Target, a tetratricopeptide repeat protein from Acinetobacter: MFKIHNLFDKFHLLVSDDQLPIQSTEAMDEFLEAQHYQDLLQQHPEQTLEYNYQRNALWNYLSAASRGYPEAQYQLALCYLHGQLGLKQDITQAKKWLELAASHGHLSAQQVLDHQFQQSYFS

Starting binder, a 64-residue minibinder: DREAILEVLEEFVEAAKESGEDVNDFFEGIMAARSQFPSSDSEFREEFDKYFDAFYQILRKKNQ

The predicted pose of the binder on its target:
Amino acid sequence: MFKIHNLFDKFHLLVSDDQLPIQSTEAMDEFLEAQHYQDLLQQHPEQTLEYNYQRNALWNYLSAASRGYPEAQYQLALCYLHGQLGLKQDITQAKKWLELAASHGHLSAQQVLDHQFQQSYFS
Amino acid sequence: DREAILEVLEEFVEAAKESGEDVNDFFEGIMAARSQFPSSDSEFREEFDKYFDAFYQILRKKNQ
């Protein structure tokens, strides 16, 4: 149990001081790829392809969101909020990603924070 | 150091298999490591794809 926390702390020492640029063409391409796989899920409900489309969509959203792409952060947050792409619903993770997206100026993310979490307007 | 990062990722996969804990923290770790390298490093990206697939399988199993 505590082994996981120690590994996570060790990992942060290896990578936490350097970050990629927030907005790169790579992040936009990954976001668009994630959108593509989500569209495939809606257009082709074959169960044999569902696993791969969900995995690939999530992979690209996570990657783009980690690079700082606000629309990907917003979409990832919605996936956590609604338990999509194989994720279990996780309100804490959803709020985290919404706050990141809103901090980068994403208006819809701020609106969800205000309505779903009753934040920022009452402080 | 690429090799140190990959070694820790292998430890994350083994820990996730053993602990049954929430794998979202492991996703954060994988993505943080990946973001340290440009997408043009195709060999390193293939290694991350393997680790992500392993974590995603664990995630899907634990959620269902």

The binder set three helices against a largely helical site. Its first helix lay along the target's Leu7, Phe8, Phe11, Leu14 and Val15. Its second and third shared a hydrophobic patch formed by the target's Leu58, Trp59 and Leu62, bordered by charged residues such as Glu30, Arg55, Arg67 and Lys96. All structures and binding effects described here were computed, and none was measured.

The first design was p.Phe37Leu + p.Phe52Leu + p.Arg60Gln. Phe37 had grazed target Arg67, Phe52 had rested on target Arg55, Leu58, Trp59 and Leu62, and Arg60 had touched target Tyr51 and Gly86 while hydrogen bonding to Gln54. The model's output was impaired binding. No reliable pose emerged, so new contacts could not be read. Shrinking Phe52 over the hydrophobic patch was a plausible cause, but it was not tested alone.

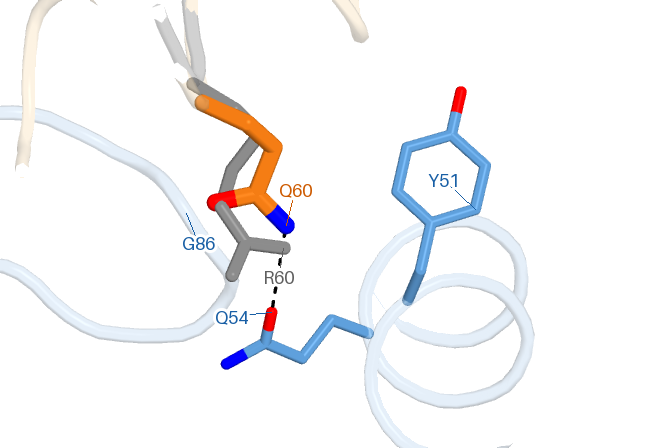
The p.Arg60Gln change near target Tyr51, Gln54 and Gly86, with the old side chain gray, the new one orange and target residues blue. Each close-up shows one of several predicted models, with close polar atoms joined by dashes; some don't hold up in repeat predictions, and the text doesn't count them.

Next came p.Asn24Gln + p.Phe26Tyr + p.Gln57Ala. Asn24 had hydrogen bonded to target Tyr80 and Asp90, Phe26 had leaned on target Ile4, and Gln57 had brushed target Tyr51. In a word, the prediction was better, and this became the running best. Gln24 lay against target Leu87 and Lys88, bonding to the latter's backbone, while Tyr26 covered target Ile4, His5 and Phe8. Ala57 remained marginal. The longer amide's reach or the wider ring contact may have helped.

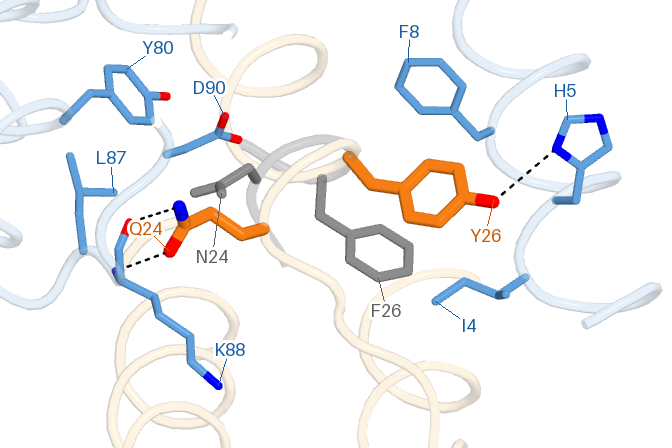
The p.Asn24Gln and p.Phe26Tyr changes with target Ile4, His5, Phe8, Tyr80, Leu87, Lys88 and Asp90.

The change p.Phe37Val replaced a loop residue that now rested on target Leu20. This variant was predicted to keep the affinity of the running best, and was set aside. Val37 found no lasting partner, which suggested that the phenyl ring's contact had been worth little.

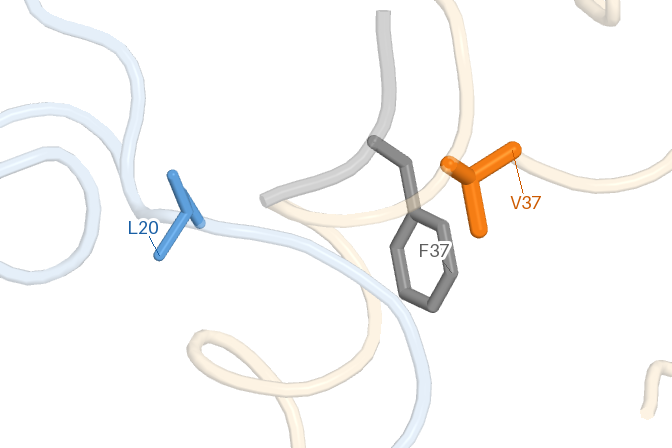
The p.Phe37Val change beside target Leu20.

In p.Asp1Val + p.Leu9Ala + p.Phe27Tyr, Asp1 had made a backbone hydrogen bond to target Asp18, Leu9 had touched target Phe11, and Phe27 had sat on target Leu58 and Leu62. The model rated this design likely to bind less avidly than the running best. Val1 only skimmed target Leu14, Ala9 lost target Phe11, and Tyr27 kept both leucines. Either the lost packing at position 9 or a hydroxyl in greasy surroundings at position 27 could have been costly.

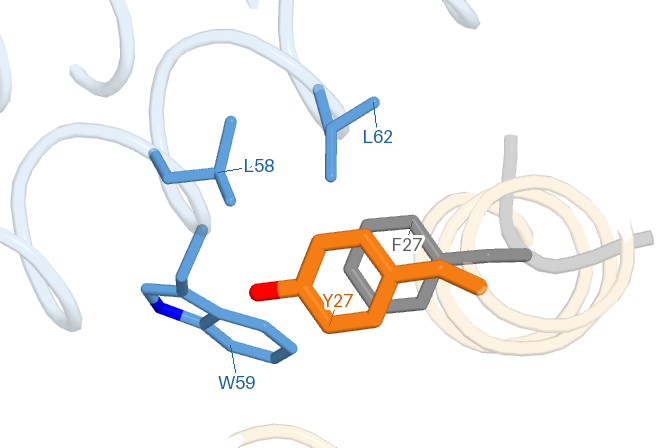
The p.Phe27Tyr change with target Leu58, Trp59 and Leu62.

The design p.Arg45Lys + p.Asp49Glu + p.Ala57Pro altered the third helix. Arg45 had formed a salt bridge with target Glu26 while lying near target Arg67, Asp49 had touched target Trp59, and Ala57 had grazed target Tyr51. Together the changes left predicted affinity about where it was, and were dropped. Lys45 traded its salt bridge for contact with target Trp59, Glu49 gained one with target Arg55, and Pro57 stayed peripheral. Gains and losses may have cancelled, or each may have been small.

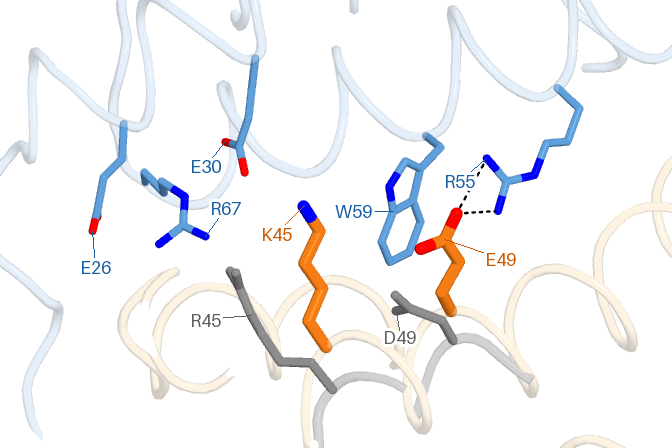
The p.Arg45Lys and p.Asp49Glu changes with target Glu26, Glu30, Arg55, Trp59 and Arg67.

With p.Asp1Ser, the residue whose backbone had bonded to target Asp18 was changed on its own. The model returned improved binding, making this the running best. Ser1 held no persistent contact, so the contacts did not explain the gain. Removing a negative charge near the target's aspartate may have helped; if so, any such benefit from Val1 had been outweighed in the earlier design.

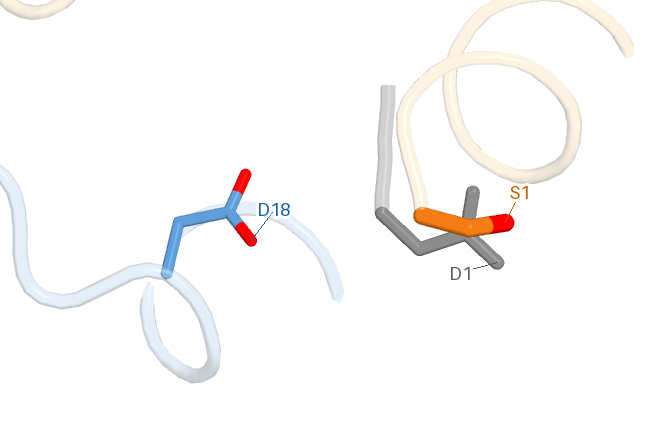
The p.Asp1Ser change near target Asp18.

The following design was p.Glu11Arg + p.Gln24Glu + p.Ala32Gln. Glu11 had lain on target Leu7, Gln24 had touched target Tyr80 and Leu87 and bonded to the Lys88 backbone, and Ala32 had brushed target Ser66. The computed verdict, in a word, was worse. Arg11 kept its contact and Gln32 remained marginal, but Glu24 retained only target Tyr80. A carboxylate cannot donate a hydrogen bond as an amide does, and target Asp90 was nearby, so position 24 was a reasonable suspect.

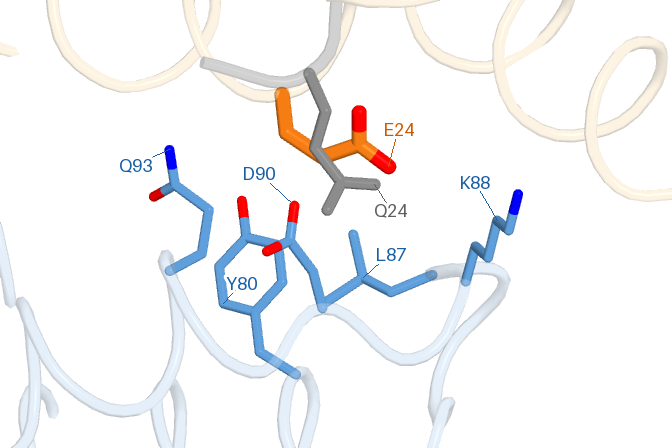
The p.Gln24Glu change with target Tyr80, Leu87, Lys88, Asp90 and Gln93.

In p.Glu7Gln + p.Met31Ala + p.Ser35Val, Glu7 had had no regular partner, and Met31 had rested on target Trp59 and Leu62. Ser35 had touched target Arg67 and made backbone hydrogen bonds to it and to target Gln23. The variant was predicted to gain affinity and took over as the running best. Gln7 stayed free, Ala31 kept both hydrophobic partners, and Val35 spread across target Ser63, Ser66 and Arg67. The binder's Ile30 also reached target Trp59. Less bulk at 31 and more at 35 perhaps seated the second helix more snugly, though neither was isolated.

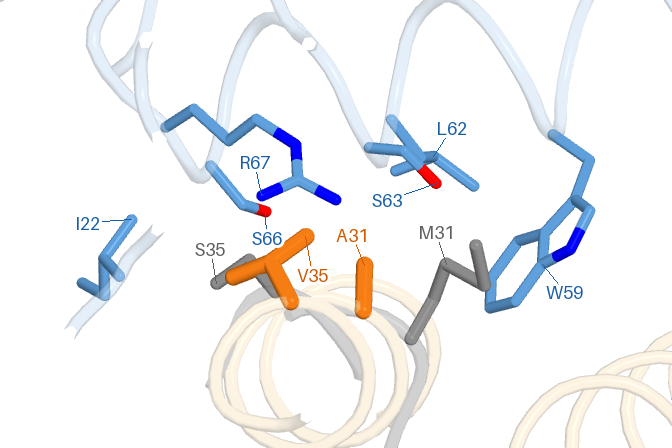
The p.Ser35Val and p.Met31Ala changes with target Ile22, Trp59, Leu62, Ser63, Ser66 and Arg67.

Then came p.Phe27Trp + p.Ala31His + p.Asp53Val. Phe27 had contacted target Leu58, Leu62 and Leu87, Ala31 had touched target Trp59 and Leu62, and Asp53 had formed a salt bridge with target Arg55. The model expected this design to bind less avidly than the running best. Yet Trp27 added target Leu76 and a hydrogen bond to Tyr80, and His31 bonded to target Ser63. Val53 lost the salt bridge, and the binder's Ile30 left target Trp59. The larger rings may have crowded the helix, a reminder that extra contacts need not mean a better fit.

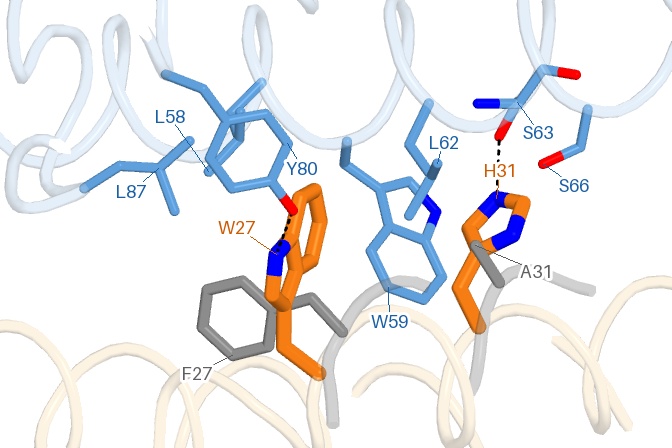
The p.Phe27Trp and p.Ala31His changes with target Leu58, Trp59, Leu62, Ser63, Tyr80 and Leu87.

The change p.Arg34His replaced an arginine that had paired with target Glu30 and lain on target Trp59, close to the like-charged target Arg67. It lowered predicted affinity. His34 still touched target Trp59 and bonded to target Ser63, but the salt bridge was gone. A shorter, mostly neutral ring probably could not match arginine's combination of reach, charge and packing.

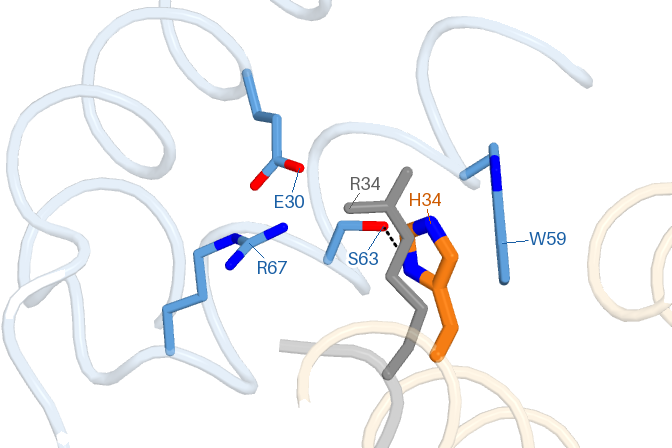
The p.Arg34His change with target Glu30, Trp59, Ser63 and Arg67.

The design p.Glu28Tyr + p.Arg34Asn + p.Asp49Gln revisited that arginine between target Glu30 and Trp59. Glu28 had paired with target Lys96 and touched Trp97, and Asp49 had hydrogen bonded to target Trp59. The model reported impaired binding. Each new residue still touched its tryptophan, but the salt bridges and the hydrogen bond disappeared. Losing that polar pairing was the likely cost, in keeping with the histidine result at position 34.

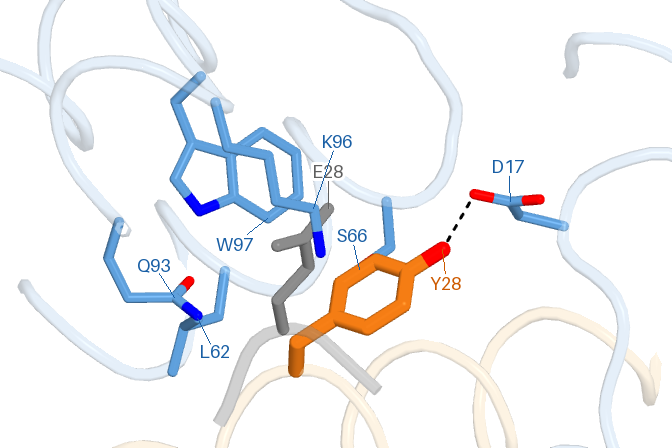
The p.Glu28Tyr change with target Leu62, Ser66, Gln93, Lys96 and Trp97.

In p.Asp53Glu, the acid paired with target Arg55 grew by a methylene group. The prediction could be summed up as neutral, and the running best stood. Glu53 still leaned on the target arginine but made no salt bridge. That bridge thus seemed dispensable, which made its loss a weaker explanation for the design containing Val53.

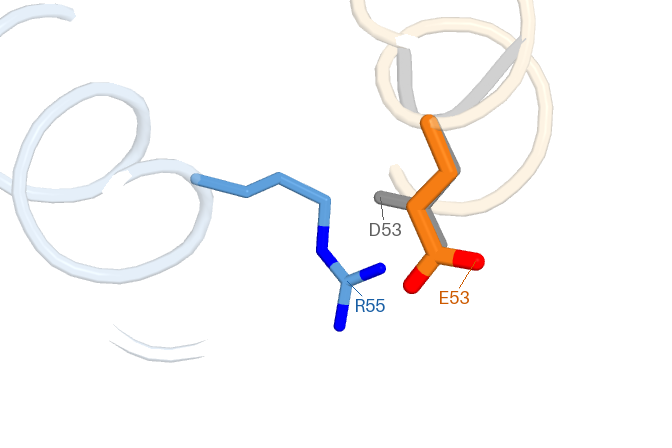
The p.Asp53Glu change beside target Arg55.

The change p.Glu11Gln removed the charge from a side chain lying on target Leu7. The variant was computed to hold the same affinity, roughly, and was not kept. Gln11 made the same contact, presumably because a leucine meets the side chain's hydrocarbon stem and has little use for its charge.

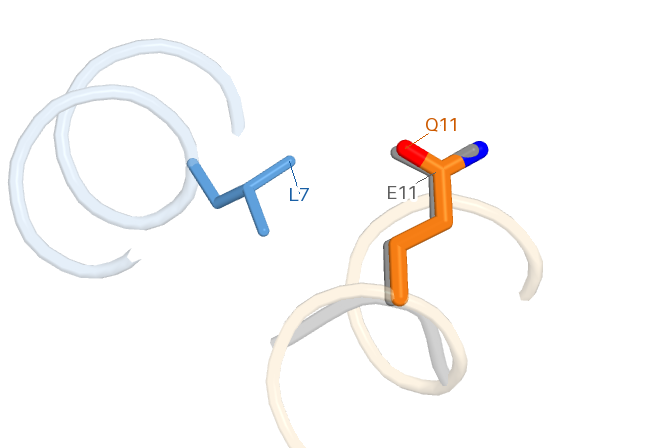
The p.Glu11Gln change beside target Leu7.

For p.Leu9Ile + p.Val35Phe + p.Gln36His, Leu9 had touched target Phe11, and Val35 had covered target Ser63, Ser66 and Arg67. Gln36 had skimmed target Val15 and the stretch from Gln19 to Ile22. This design was modelled as likely to bind less avidly than the running best. Ile9 kept its partner and His36 settled on target Val15, but Phe35 lost both packing and backbone bonding to target Arg67. The binder's Ile30 lost target Trp59, and its Arg34 lost the bridge to target Glu30, so the added bulk may have displaced the second helix.

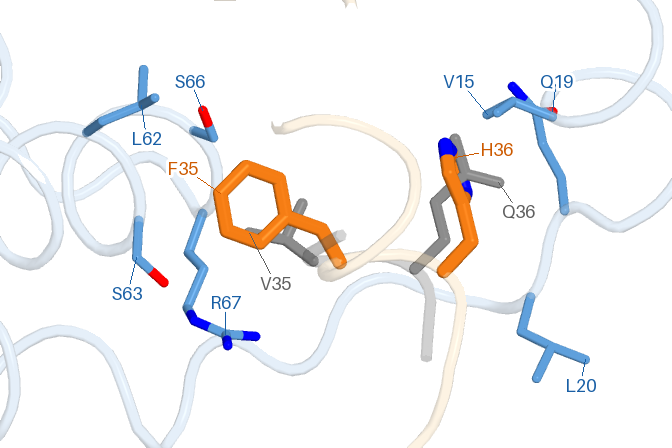
The p.Val35Phe and p.Gln36His changes with target Val15, Gln19, Leu20, Ser63, Ser66 and Arg67.

The change p.Arg45Lys was then tried alone, again at the arginine paired with target Glu26. It kept predicted affinity essentially unchanged and was not adopted. Lys45 had no stable partner, so that bridge apparently mattered little. The bridge between binder Arg34 and target Glu30 also lapsed, hinting that Arg34 offered more than this pairing alone.

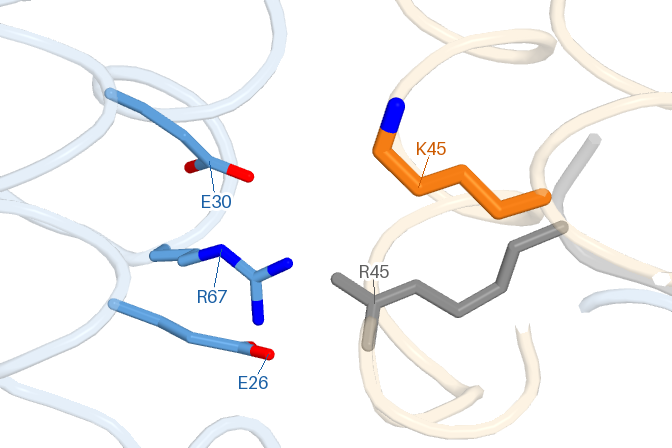
The p.Arg45Lys change with target Glu26, Glu30 and Arg67.

With p.Gln36Phe, an aromatic ring replaced the glutamine that had lightly touched target Val15 and the neighboring loop. The model's output was impaired binding. Phe36 packed against target Val15 and Leu20, but binder Val35 lost its backbone bond to target Arg67 and binder Phe52 lost target Leu58. Making room for the ring may have disturbed more valuable contacts.

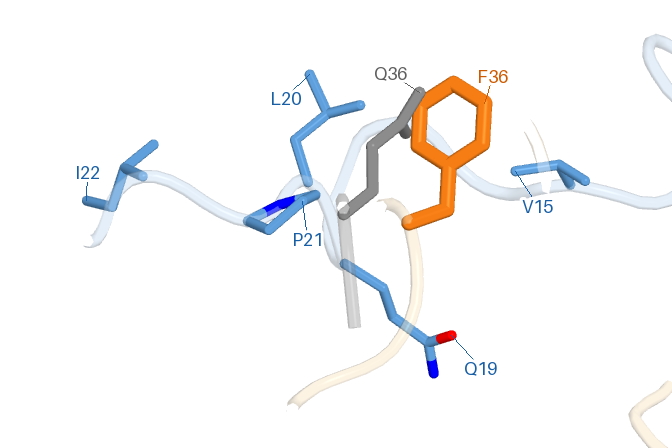
The p.Gln36Phe change with target Val15, Gln19, Leu20, Pro21 and Ile22.

The change p.Gln36Glu put a charge at the same lightly engaged position without adding bulk. In a word, the prediction was worse. Glu36 touched target Gln19 and made a backbone hydrogen bond with target Leu20, while binder Ile30 lost target Trp59 and binder Phe52 lost target Arg55 and Leu58. Every replacement tried at 36 engaged this region more closely while the hydrophobic patch lost contact, suggesting that a loose, neutral glutamine suited the overall pose.

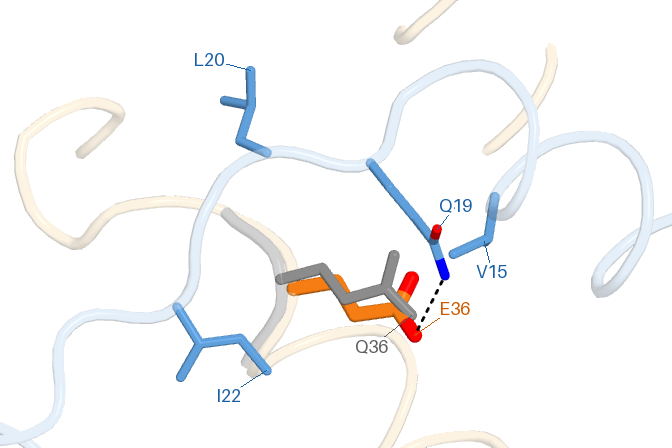
The p.Gln36Glu change with target Val15, Gln19, Leu20 and Ile22.

The change p.Phe37Tyr added a hydroxyl to a ring that by then only grazed target Leu20. This variant was predicted to gain affinity and became the running best. Tyr37 rested on target Leu20 and hydrogen bonded to target Asp18. Since valine had been neutral here, the gain probably came from the hydroxyl reaching that acid more than from hydrophobic bulk.

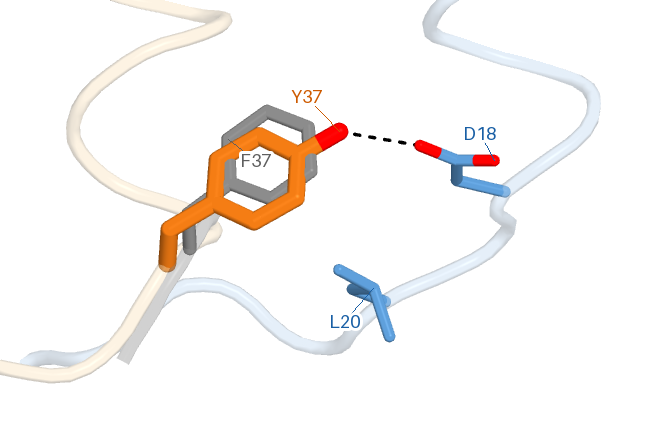
The p.Phe37Tyr change with target Asp18 and Leu20.

That design was the best overall, predicted to bind far better than the start and with a confidently modelled interface. It carried p.Asp1Ser + p.Glu7Gln + p.Asn24Gln + p.Phe26Tyr + p.Met31Ala + p.Ser35Val + p.Phe37Tyr + p.Gln57Ala.

Its sequence was: SREAILQVLEEFVEAAKESGEDVQDYFEGIAAARVQYPSSDSEFREEFDKYFDAFYAILRKKNQ

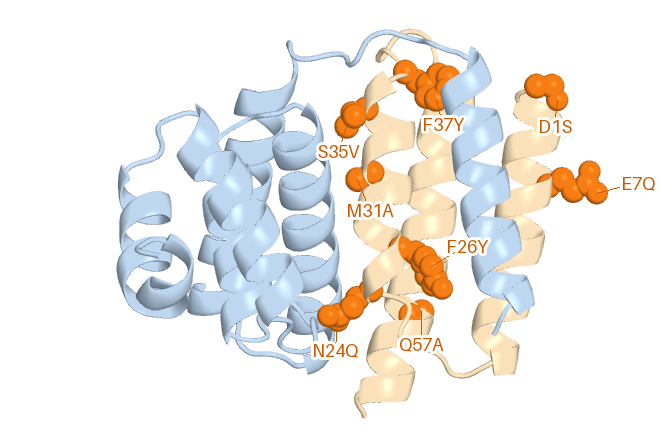
The whole final complex, with the target pale blue, the binder pale orange and side chains that differ from the start shown as orange spheres.

For this target, the predictions favored a hydrophobic core of closely fitted side chains. Binder Ile5, Val8, Leu9 and Phe12 covered the target's first helix, joined by Tyr26 on target Ile4 and Phe8. Binder Phe27, Ile30, Ala31 and Phe52 covered the patch of target Leu58, Trp59 and Leu62. The preferred designs had a small residue at 31 and a compact branched one at 35, although that evidence came from combined changes.

Around the core, the predictions favored tyrosine at 37 to reach target Asp18, arginine at 34 between target Glu30 and Trp59, glutamine at 36 and serine over aspartate at 1. With less certainty, they favored a neutral amide at 24 for the target's Lys88 backbone and an acid at 28 for target Lys96. Positions 11, 45 and 53 tolerated conservative swaps. The things to avoid were a ring or an acid at 36, a shorter side chain at 34 and, judging from combined changes, larger rings at 27, 31 and 35 or smaller side chains at 9 and 52.